Fitting a minibinder to a bacterial acetyltransferase

The surface covered by this 94-residue minibinder runs across several β-strands of the target and onto neighboring loops and helices, mixing acidic side chains with arginines and aromatic rings. The target is bacterial [ribosomal protein bS18]-alanine N-acetyltransferase. Every structure and binding outcome here is computed, not measured.

Target sequence: MTMRTATPADLDAIMAIENASFPSDAWSSESMAAELATPYSHYLVDEEDGAVIGYAGLRSIRGNADADIQTIALAESRRGEGRGRAMLRALLAEASARGAREVFLEVRVDNPSAEGLYRSEGFEEIGRRPRYYQPDDVDAIVMKVKL

Starting binder: SYYYGPESRDPYLQIFGFARRILNKIKDDPENANRQAIEDVKALLIDAIKVMNEKQTQKGIKIQNKFTTEEEKALAKFFLKELKKYRAKVAAAQ

Here is the predicted structure of the unmutated complex.
């Protein structure tokens, strides 16, 4: 398991996983490229044998007490190996290093595996956004953790 | 109620919820707000508004209709107003 900071060269590999993971609401390549380039975000890739198999992203502005986990995604064949937890922990460590005291995220109500991961890492539900995920029309659970 | 922005995974729409949450915390505790971090949030929000406004005609998707040019101006005006209040509180504490 080799996690590293994402670079613009990773865009195509990240987008392959993004499109496979979010077939109805994938980010555009342009949106992902912007998130990889901005100093206000921190993106990681999980690389094994020269292949990107996962990525995760944090929005955290230095000096702000709040940070957001924007996405965590793994190639389907590489799920269930603790890699998502490892990326989550790395993003939380980066948020803390940038001075965040709370980290927020949204998760689909129909994704109990992801919700379970977040709860096991100390996230708690603080609200819900009706019909947040489109076009699927699925509610989001809004969660946070104190660092 | 608790609201992070419009109904999408789109990272530019998520910025509005992020910025609103930060602005609310500034309103609640202006003495502890970081000036550079506020300016960075303003820059991020303005850029997101521009990108979302530019994308609304390209995709044929109706999400961007939720952030009109007037909403862009209103949000920027609100953010500048809160920043001005913060600067005045910091100056008065000197």
């Amino acid at each position: 398991m080799t996690m590293r900071t994402a670079t613009p060269a990773d865009l195509d590999a990240i987008m392959a996983i993004e499109n496979a993971s979010f077939p109805s609401d994938a980010w555009s390549s342009e949106s992902m490229a912007a998130e990889l380039a901005t100093p206000y975000s921190h993106y990681l890739v999980d690389e094994e044998d020269g292949a990107v198999i996962g990525y995760a992203g944090l929005r955290s502005i230095r000096g702000n007490a709040d940070a957001d986990i924007q996405t965590i995604a793994l190639a389907e064949s590489r799920r269930g190996e603790g890699r998502g937890r490892a990326m989550l922990r790395a993003l939380l460590a980066e948020a803390s290093a940038r001075g965040a005291r709370e980290v927020f995220l949204e998760v689909r109500v129909d994704n109990p595996s992801a919700e379970g991961l977040y709860r096991s890492e100390g996230f708690e539900e603080i609200g819900r956004r009706p019909r947040y995920y489109q076009p699927d029309d699925v509610d989001a659970i809004v969660m946070k953790v104190k660092l | 109620s608790y609201y992070y922005g419009p109904e999408s995974r789109d990272p530019y729409l998520q910025i509005f919820g992020f910025a609103r949450r930060i602005l609310n915390k500034i309103k609640d505790d202006p003495e502890n707000a970081n000036r550079q971090a506020i300016e960075d949030v303003k820059a991020l929000l303005i850029d997101a508004i521009k990108v979302m406004n530019e994308k609304q005609t390209q995709k044929g998707i109706k999400i961007q209709n939720k952030f009109t040019t007037e909403e862009e101006k209103a949000l920027a005006k609100f953010f500048l107003k809160e920043l001005k209040k913060y600067r005045a509180k910091v100056a008065a504490a000197q």

Each variant is made from the working design, the best binder so far. Edits always refer to binder residues.

What happens with Asp40→Phe, at a helix 3 position resting against the target's Tyr40 and Ile61? Predicted affinity falls, and Asp40 stays. The variant has no reliable modelled pose, so it is only an inference that a bulky ring suits this spot less well than a small, charged group.

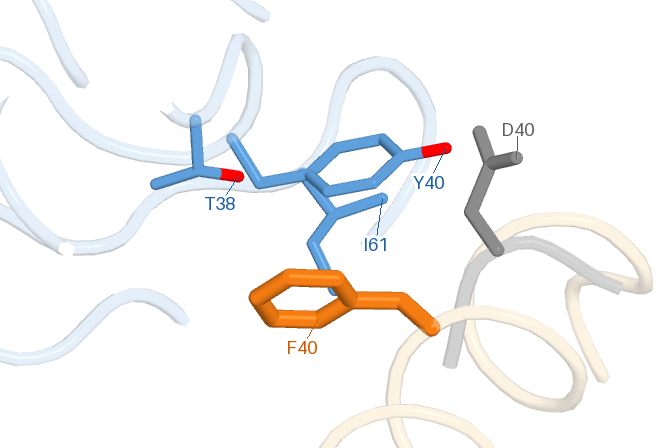
Asp40→Phe near target Thr38, Tyr40 and Ile61, with the old side chain in gray, the new one in orange and target residues in blue. In every panel, a dashed line is a polar contact in that particular model; the description keeps to bonds found in a majority of the models.

What does Gly60→Leu do in helix 4, where the glycine has no lasting contact with the target? The variant is predicted to bind much more tightly and becomes the working design. Leucine makes no lasting contact either. Elsewhere, binder Asn34 gains a hydrogen bond to the backbone of target Gly63, while helix 1 loses some packing. These changes do not readily explain the gain, but leucine favors helices more than glycine does and may steady the binder's fold.

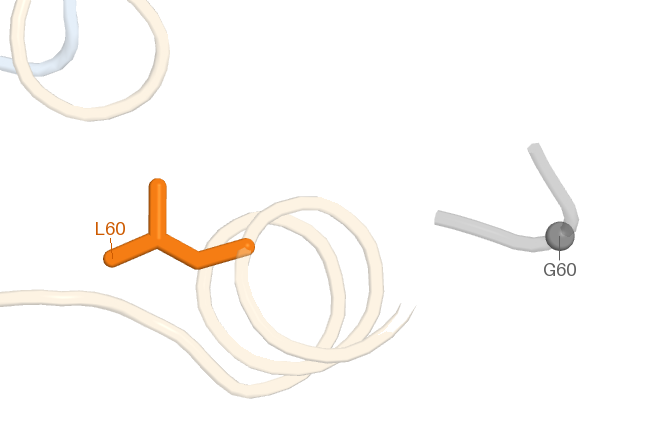
Gly60→Leu, with the old binder overlaid on the new pose and no target residue close enough to draw.

How about Tyr12→Asp + Gln36→Phe? Tyr12, in helix 1, touches and hydrogen-bonds to target Ser31, while the loop residue Gln36 has no regular partner on the target. Predicted affinity rises sharply, and both edits are carried forward.

Asp12 gives up the tyrosine's contacts, and Phe36 settles against target Ile61, Gly63 and Asn64. The binder shifts, bringing its Tyr3 to target Phe104 and Glu106, while its Arg21 loses a salt bridge to target Asp66. Covering the target loop with a nonpolar ring plausibly helps, though the two edits' effects cannot be separated.

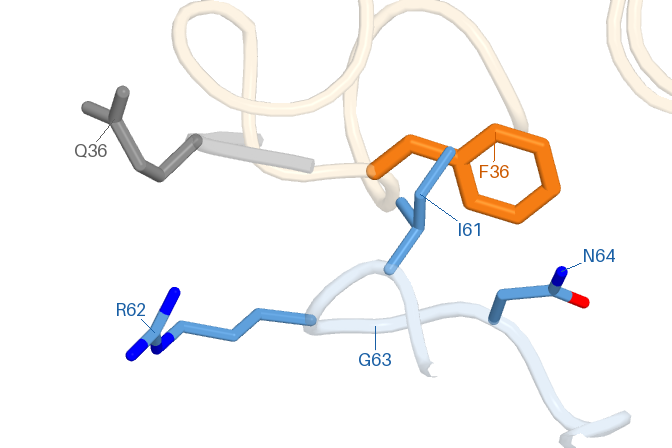
Gln36→Phe beside target Ile61, Arg62, Gly63 and Asn64, with the old binder overlaid on the new pose.

What if Phe36→Tyr adds a hydroxyl to that ring lying on target Ile61, Gly63 and Asn64? The edit is predicted to destabilize the complex greatly and is dropped. Tyr36 still meets Gly63 and Asn64 but loses Ile61, and binder Lys25 loses its hydrogen bond to target Asn64. A hydroxyl is costly to bury without a partner, which may draw the ring away from the isoleucine.

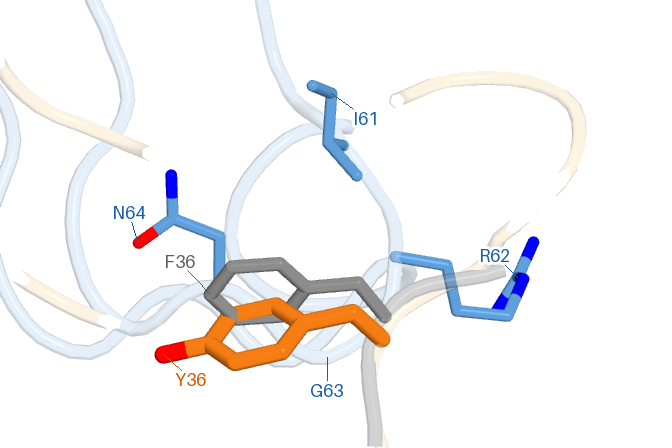
Phe36→Tyr beside target Ile61, Arg62, Gly63 and Asn64.

How does Ala37→Arg + Asp40→Asn fare? Ala37, in a loop, lies against target Arg62, their backbones hydrogen-bonded. Asp40 now forms a salt bridge with that arginine and a hydrogen bond to its backbone, besides touching target Tyr40 and Ile61. This variant is expected to be a much weaker binder, and neither edit is kept. No dependable pose emerges. Adding a positive charge near Arg62 while removing a negative one looks unfavorable, but either edit could be responsible.

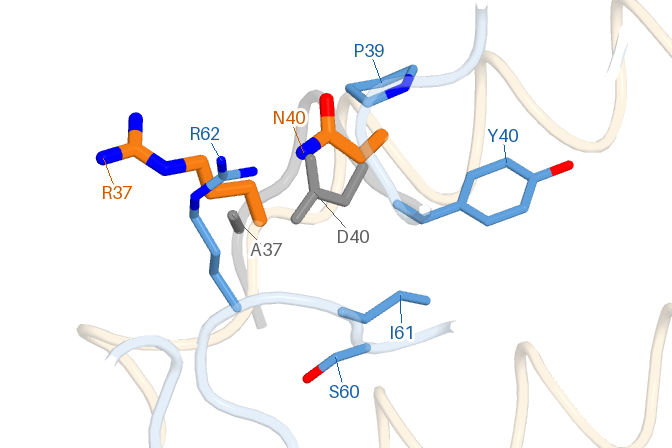
Ala37→Arg + Asp40→Asn overlaid on the earlier pose, near target Pro39, Tyr40, Ile61 and Arg62.

What comes of Tyr3→Met, in the N-terminal loop, where the tyrosine lies on target Phe104 and Val142 and hydrogen-bonds to Glu106? Predicted affinity is about the same, so Tyr3 remains. The pose shifts, Met3 only grazes target Arg129, and the backbone of binder Pro6 loses its hydrogen bond to that arginine. The tyrosine's contacts apparently add little net stability.

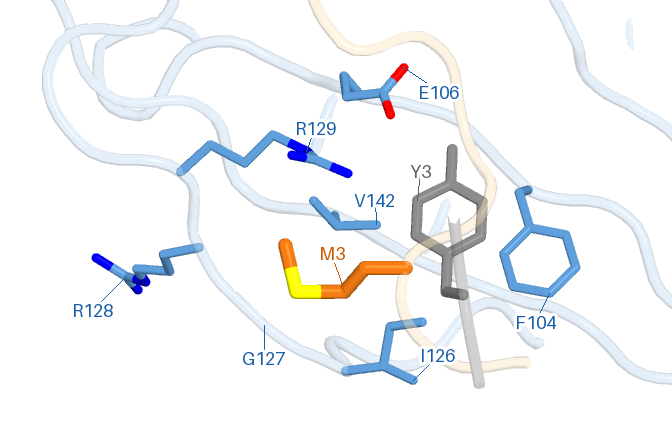
Tyr3→Met among target residues including Phe104, Glu106, Arg129 and Val142.

And Tyr3→Leu + Arg35→Leu, replacing the same tyrosine along with a helix 2 arginine that just brushes target Arg62 and Gly63? The variant is predicted to bind about as tightly, and the working design stands. Leu3 finds no lasting contact, although binder Tyr2 picks up target Val142, and Leu35 stays as peripheral as the arginine. The N-terminal loop may be flexible enough for one residue to cover for another.

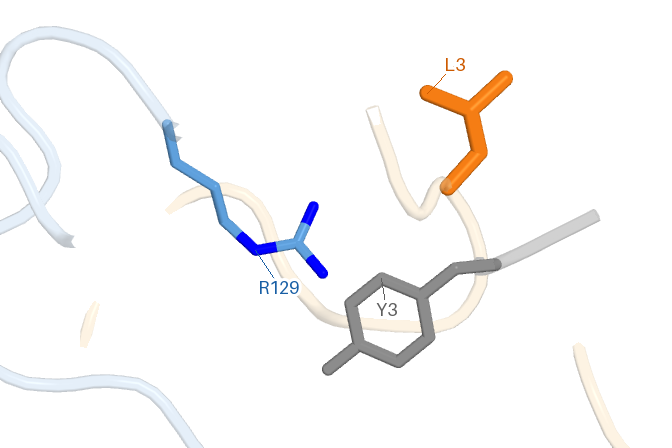
Tyr3→Leu near target Arg129, with the old binder overlaid on the new pose.

What does Glu39→Trp do at a helix 3 position that only skims target Pro39? Predicted affinity falls steeply, and the edit is discarded. With no trustworthy pose, contacts cannot explain the loss. The large indole may crowd the interface edge, or the glutamate may support the binder's own helix.

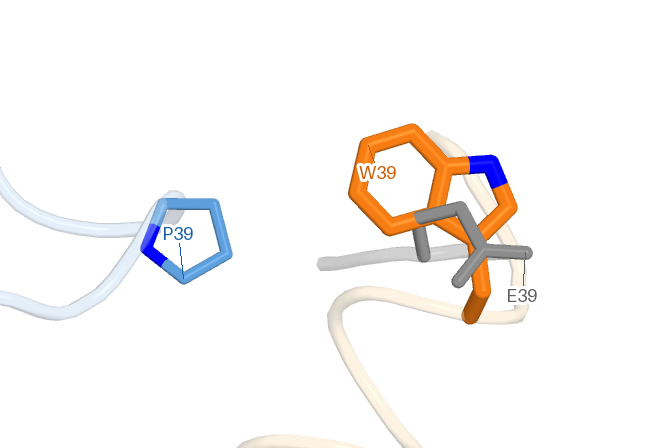
Glu39→Trp overlaid on the earlier pose, beside target Pro39.

What about Tyr3→Phe + Gln14→Arg? Tyr3 touches target Phe104, Glu106 and Val142, and Gln14, in helix 1, hydrogen-bonds to target Gln70 and Tyr132. The variant is predicted to bind more weakly and is set aside. Arg14 keeps those hydrogen bonds and adds a salt bridge to target Glu106, but the pose shifts. Phe3 moves to target Gly127, binder Pro6 loses its contacts, and binder Ile15 leaves target Tyr40. The rearrangement may cost more than the salt bridge returns.

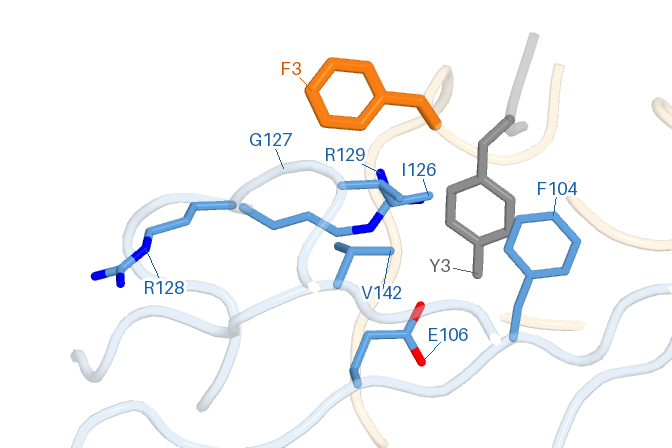
Tyr3→Phe with target residues including Phe104, Glu106, Gly127 and Val142.

How does the complex respond to Glu7→Met + Asp40→Ser? Glu7, in the N-terminal loop, makes only glancing contact with target Arg129 and Tyr132, whereas Asp40 engages target Tyr40, Ile61 and Arg62. The pair is predicted to destabilize the complex severely and is not kept.

In a shifted pose, Met7 nestles among target Ile69, Gln70, Thr71, Leu105 and Tyr118 and makes backbone hydrogen bonds to Gln70 and Tyr133. Ser40 retains only target Ile61. Losing the link to Arg62 may outweigh the methionine's new contacts, though the methionine could itself be pulling the binder out of place.

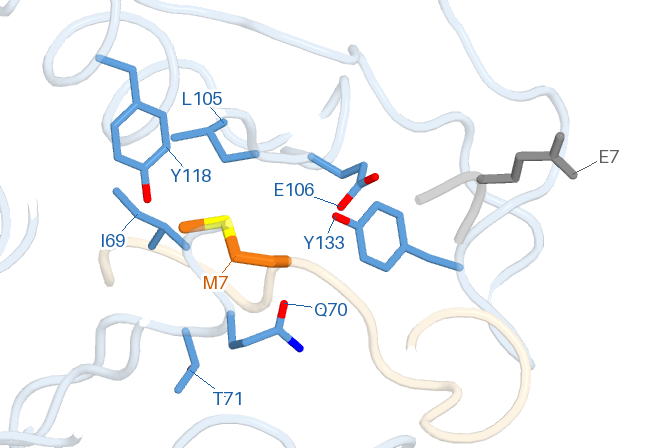
Glu7→Met among target Ile69, Gln70, Thr71, Leu105 and Tyr118, with the old binder overlaid on the new pose.

What follows from Phe18→Val + Phe36→Tyr? Phe18 reaches from helix 1 to target Tyr40, Arg59 and Ile61, and Phe36 covers target Ile61, Gly63 and Asn64. The result is expected to be a far weaker binder, so both phenylalanines stay. The pose shifts, Val18 scarcely reaches target Asp68, and Tyr36 keeps only Gly63 and Asn64. Binder Val41 also leaves Ile61, which suggests that the nonpolar cluster around it comes apart. Since Phe36→Tyr is very costly alone, the valine's share is unknown.

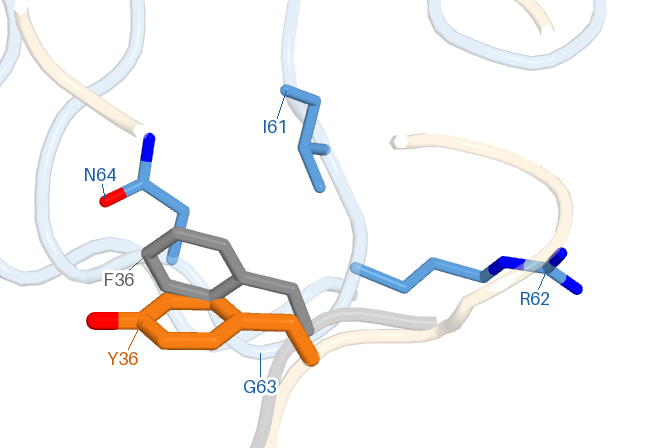
Phe36→Tyr next to target Ile61, Arg62, Gly63 and Asn64.

What if Asp40→Glu lengthens the acid that sits on target Tyr40 and Ile61 and pairs with Arg62? Predicted affinity holds roughly level, and Asp40 is retained. Glu40 preserves the salt bridge and the hydrogen bond to Arg62's backbone, while resting on target Pro39, Ile61 and Arg62. Alongside the phenylalanine, asparagine and serine variants, this suggests that the carboxylate matters more than its exact reach.

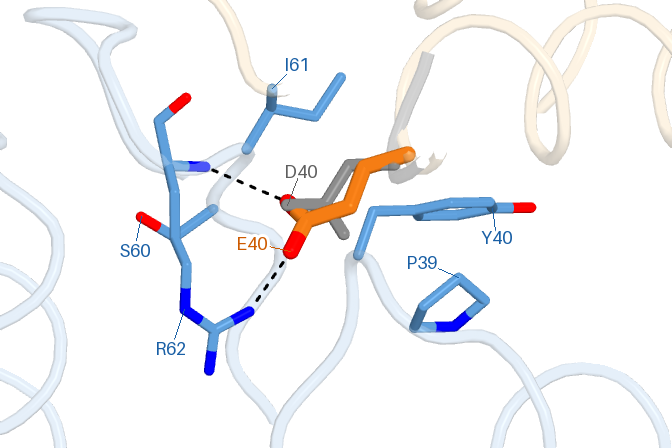
Asp40→Glu near target Pro39, Tyr40, Ser60, Ile61 and Arg62.

What is the effect of Arg21→His, where the helix 1 arginine forms a salt bridge with target Asp68? The variant is predicted to bind much more weakly and is dropped. Its placement on the target is uncertain. Histidine is shorter and mostly uncharged at neutral pH, so it probably cannot replace the ion pair.

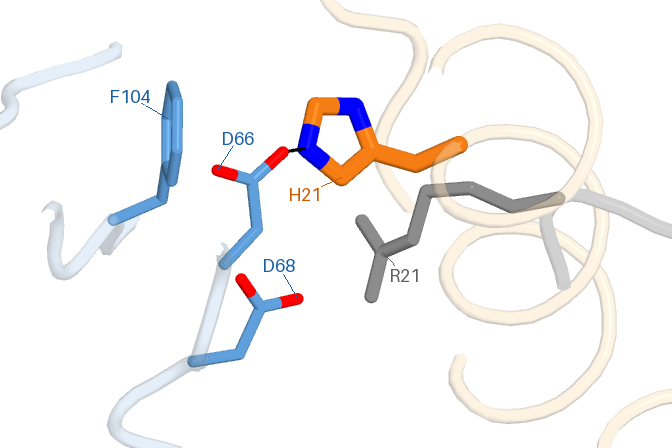
Arg21→His near target Asp66, Asp68 and Phe104.

How does Tyr3→Phe behave alone, removing the hydroxyl that bonds to target Glu106 from the ring on Phe104 and Val142? Predicted affinity is essentially unchanged, and so the working design stays. Phe3 trades those contacts for a backbone hydrogen bond to target Arg129. The earlier loss with Tyr3→Phe + Gln14→Arg therefore probably stems from Arg14, alone or in that combination.

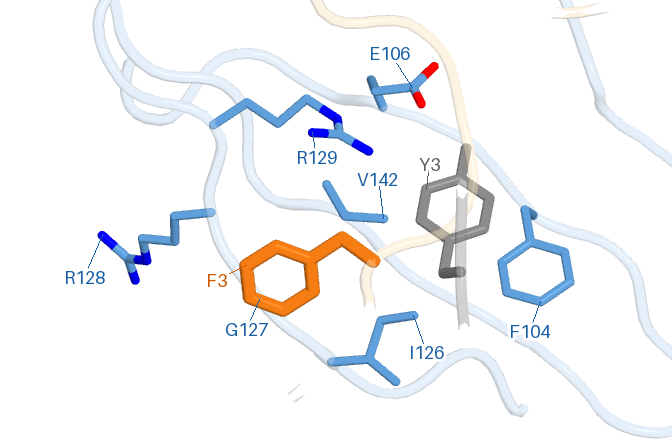
Tyr3→Phe near target Phe104, Glu106, Arg129 and Val142.

What happens with Arg9→Trp? This loop arginine forms a salt bridge with target Glu18, lies against Phe22 and Tyr133, and hydrogen-bonds to Thr71 and the backbone of Asp25, while its own backbone bonds to target Trp27. Predicted affinity falls a long way, and Arg9 stays. No convincing pose is found. A rigid, neutral indole probably cannot reproduce the charge and spread of hydrogen bonds that arginine brings to this pocket.

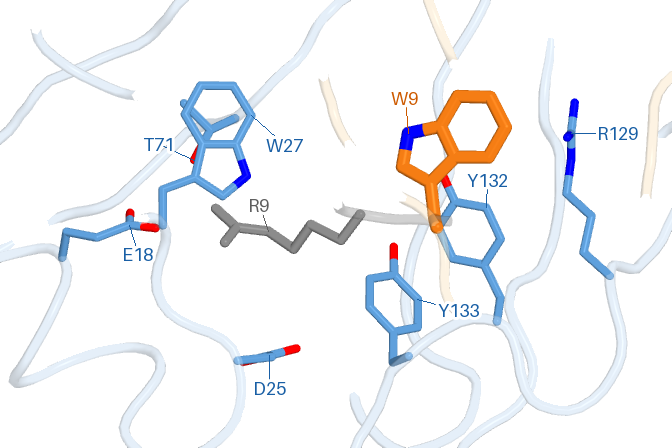
Arg9→Trp among target residues including Glu18, Asp25, Trp27, Thr71 and Tyr133.

What does Arg35→Lys do to a position in faint contact with target Arg62 and Gly63? The variant is expected to be a comparable binder and is not adopted. Lys35 brushes the same residues just as lightly, consistent with a side chain that contributes little to the interface.

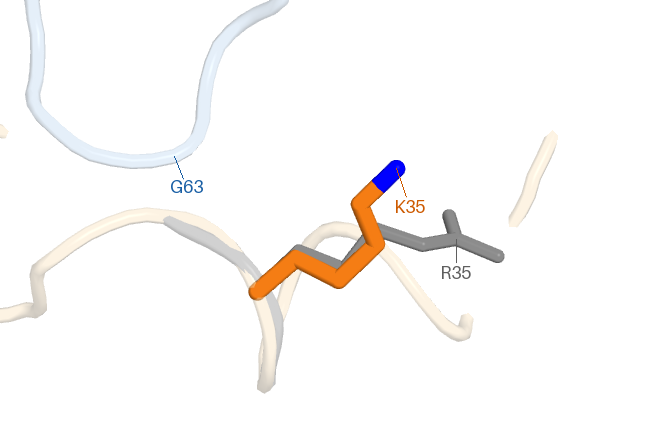
Arg35→Lys near target Gly63.

And Ser8→Ala + Arg35→Lys, which also replaces a loop serine whose backbone hydrogen-bonds to target Tyr132? Predicted affinity hardly moves, and neither edit is carried forward. Ala8 bonds backbone to backbone with Tyr132 and touches both it and target Tyr133. The pose shifts, and binder Tyr3 lets go of target Phe104 and Glu106. A backbone bond needs no serine hydroxyl, which may explain the tolerance.

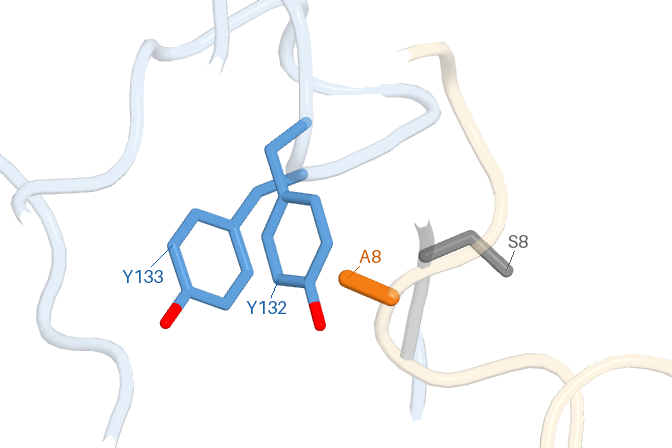
Ser8→Ala beside target Tyr132 and Tyr133.

What about Asn53→Ser, in a loop with no persistent target contact? The variant is predicted to bind about as tightly, and Asn53 remains. Ser53 likewise has no regular partner. Binder Tyr3 loses its hydrogen bond to target Glu106, another hint that this bond is dispensable.

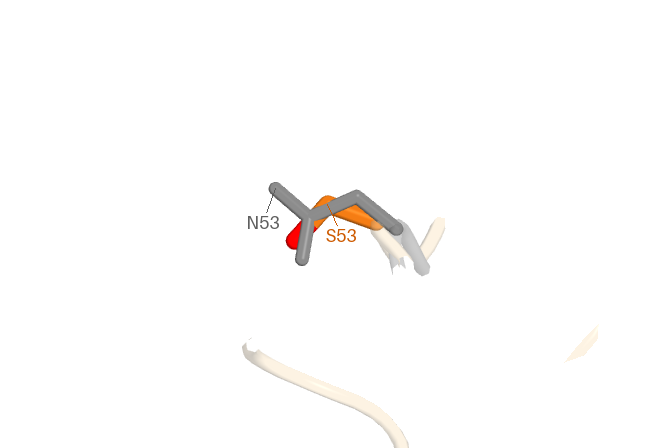
Asn53→Ser, with no target residue close enough to draw.

The best design overall carries Tyr12→Asp + Gln36→Phe + Gly60→Leu. It is predicted to bind far more tightly than the starting binder, and its interface is modelled with confidence.

Final binder: SYYYGPESRDPDLQIFGFARRILNKIKDDPENANRFAIEDVKALLIDAIKVMNEKQTQKLIKIQNKFTTEEEKALAKFFLKELKKYRAKVAAAQ

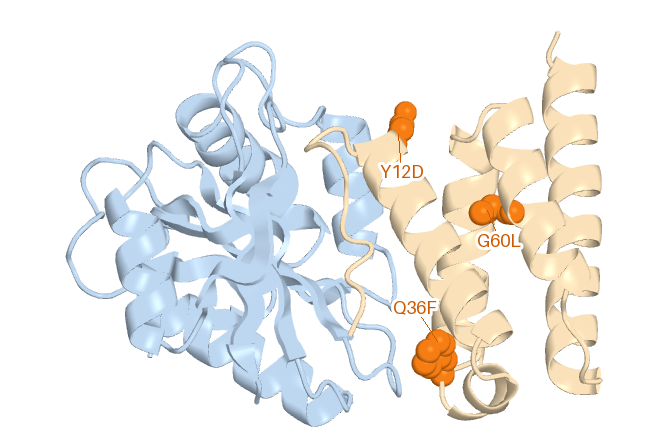
The whole final complex, with the target in pale blue, the binder in pale orange and side chains that differ from the start as orange spheres.

The predictions favor a binder that answers this target's charges: arginine at binder position 9 for the pocket around target Glu18, arginine at 21 for target Asp68, and aspartate or glutamate at 40 for target Arg62. They also favor nonpolar cover for target Ile61, supplied by binder Phe18, Ile22, Phe36 and Val41, although only Phe36 among these is probed by a single edit. Glutamine appears to suit position 14, facing target Gln70 and Tyr132, and leucine is strongly preferred to glycine at 60 despite making no steady contact.

Binder positions 3, 8, 35 and 53 accept the replacements tried with little change in predicted affinity. The predictions argue against a hydroxyl on the ring at 36, tryptophan at 9 or 39, histidine at 21 and an uncharged residue at 40. Arginine at 14 or 37 and valine at 18 also deserve caution, though that evidence comes only from paired edits.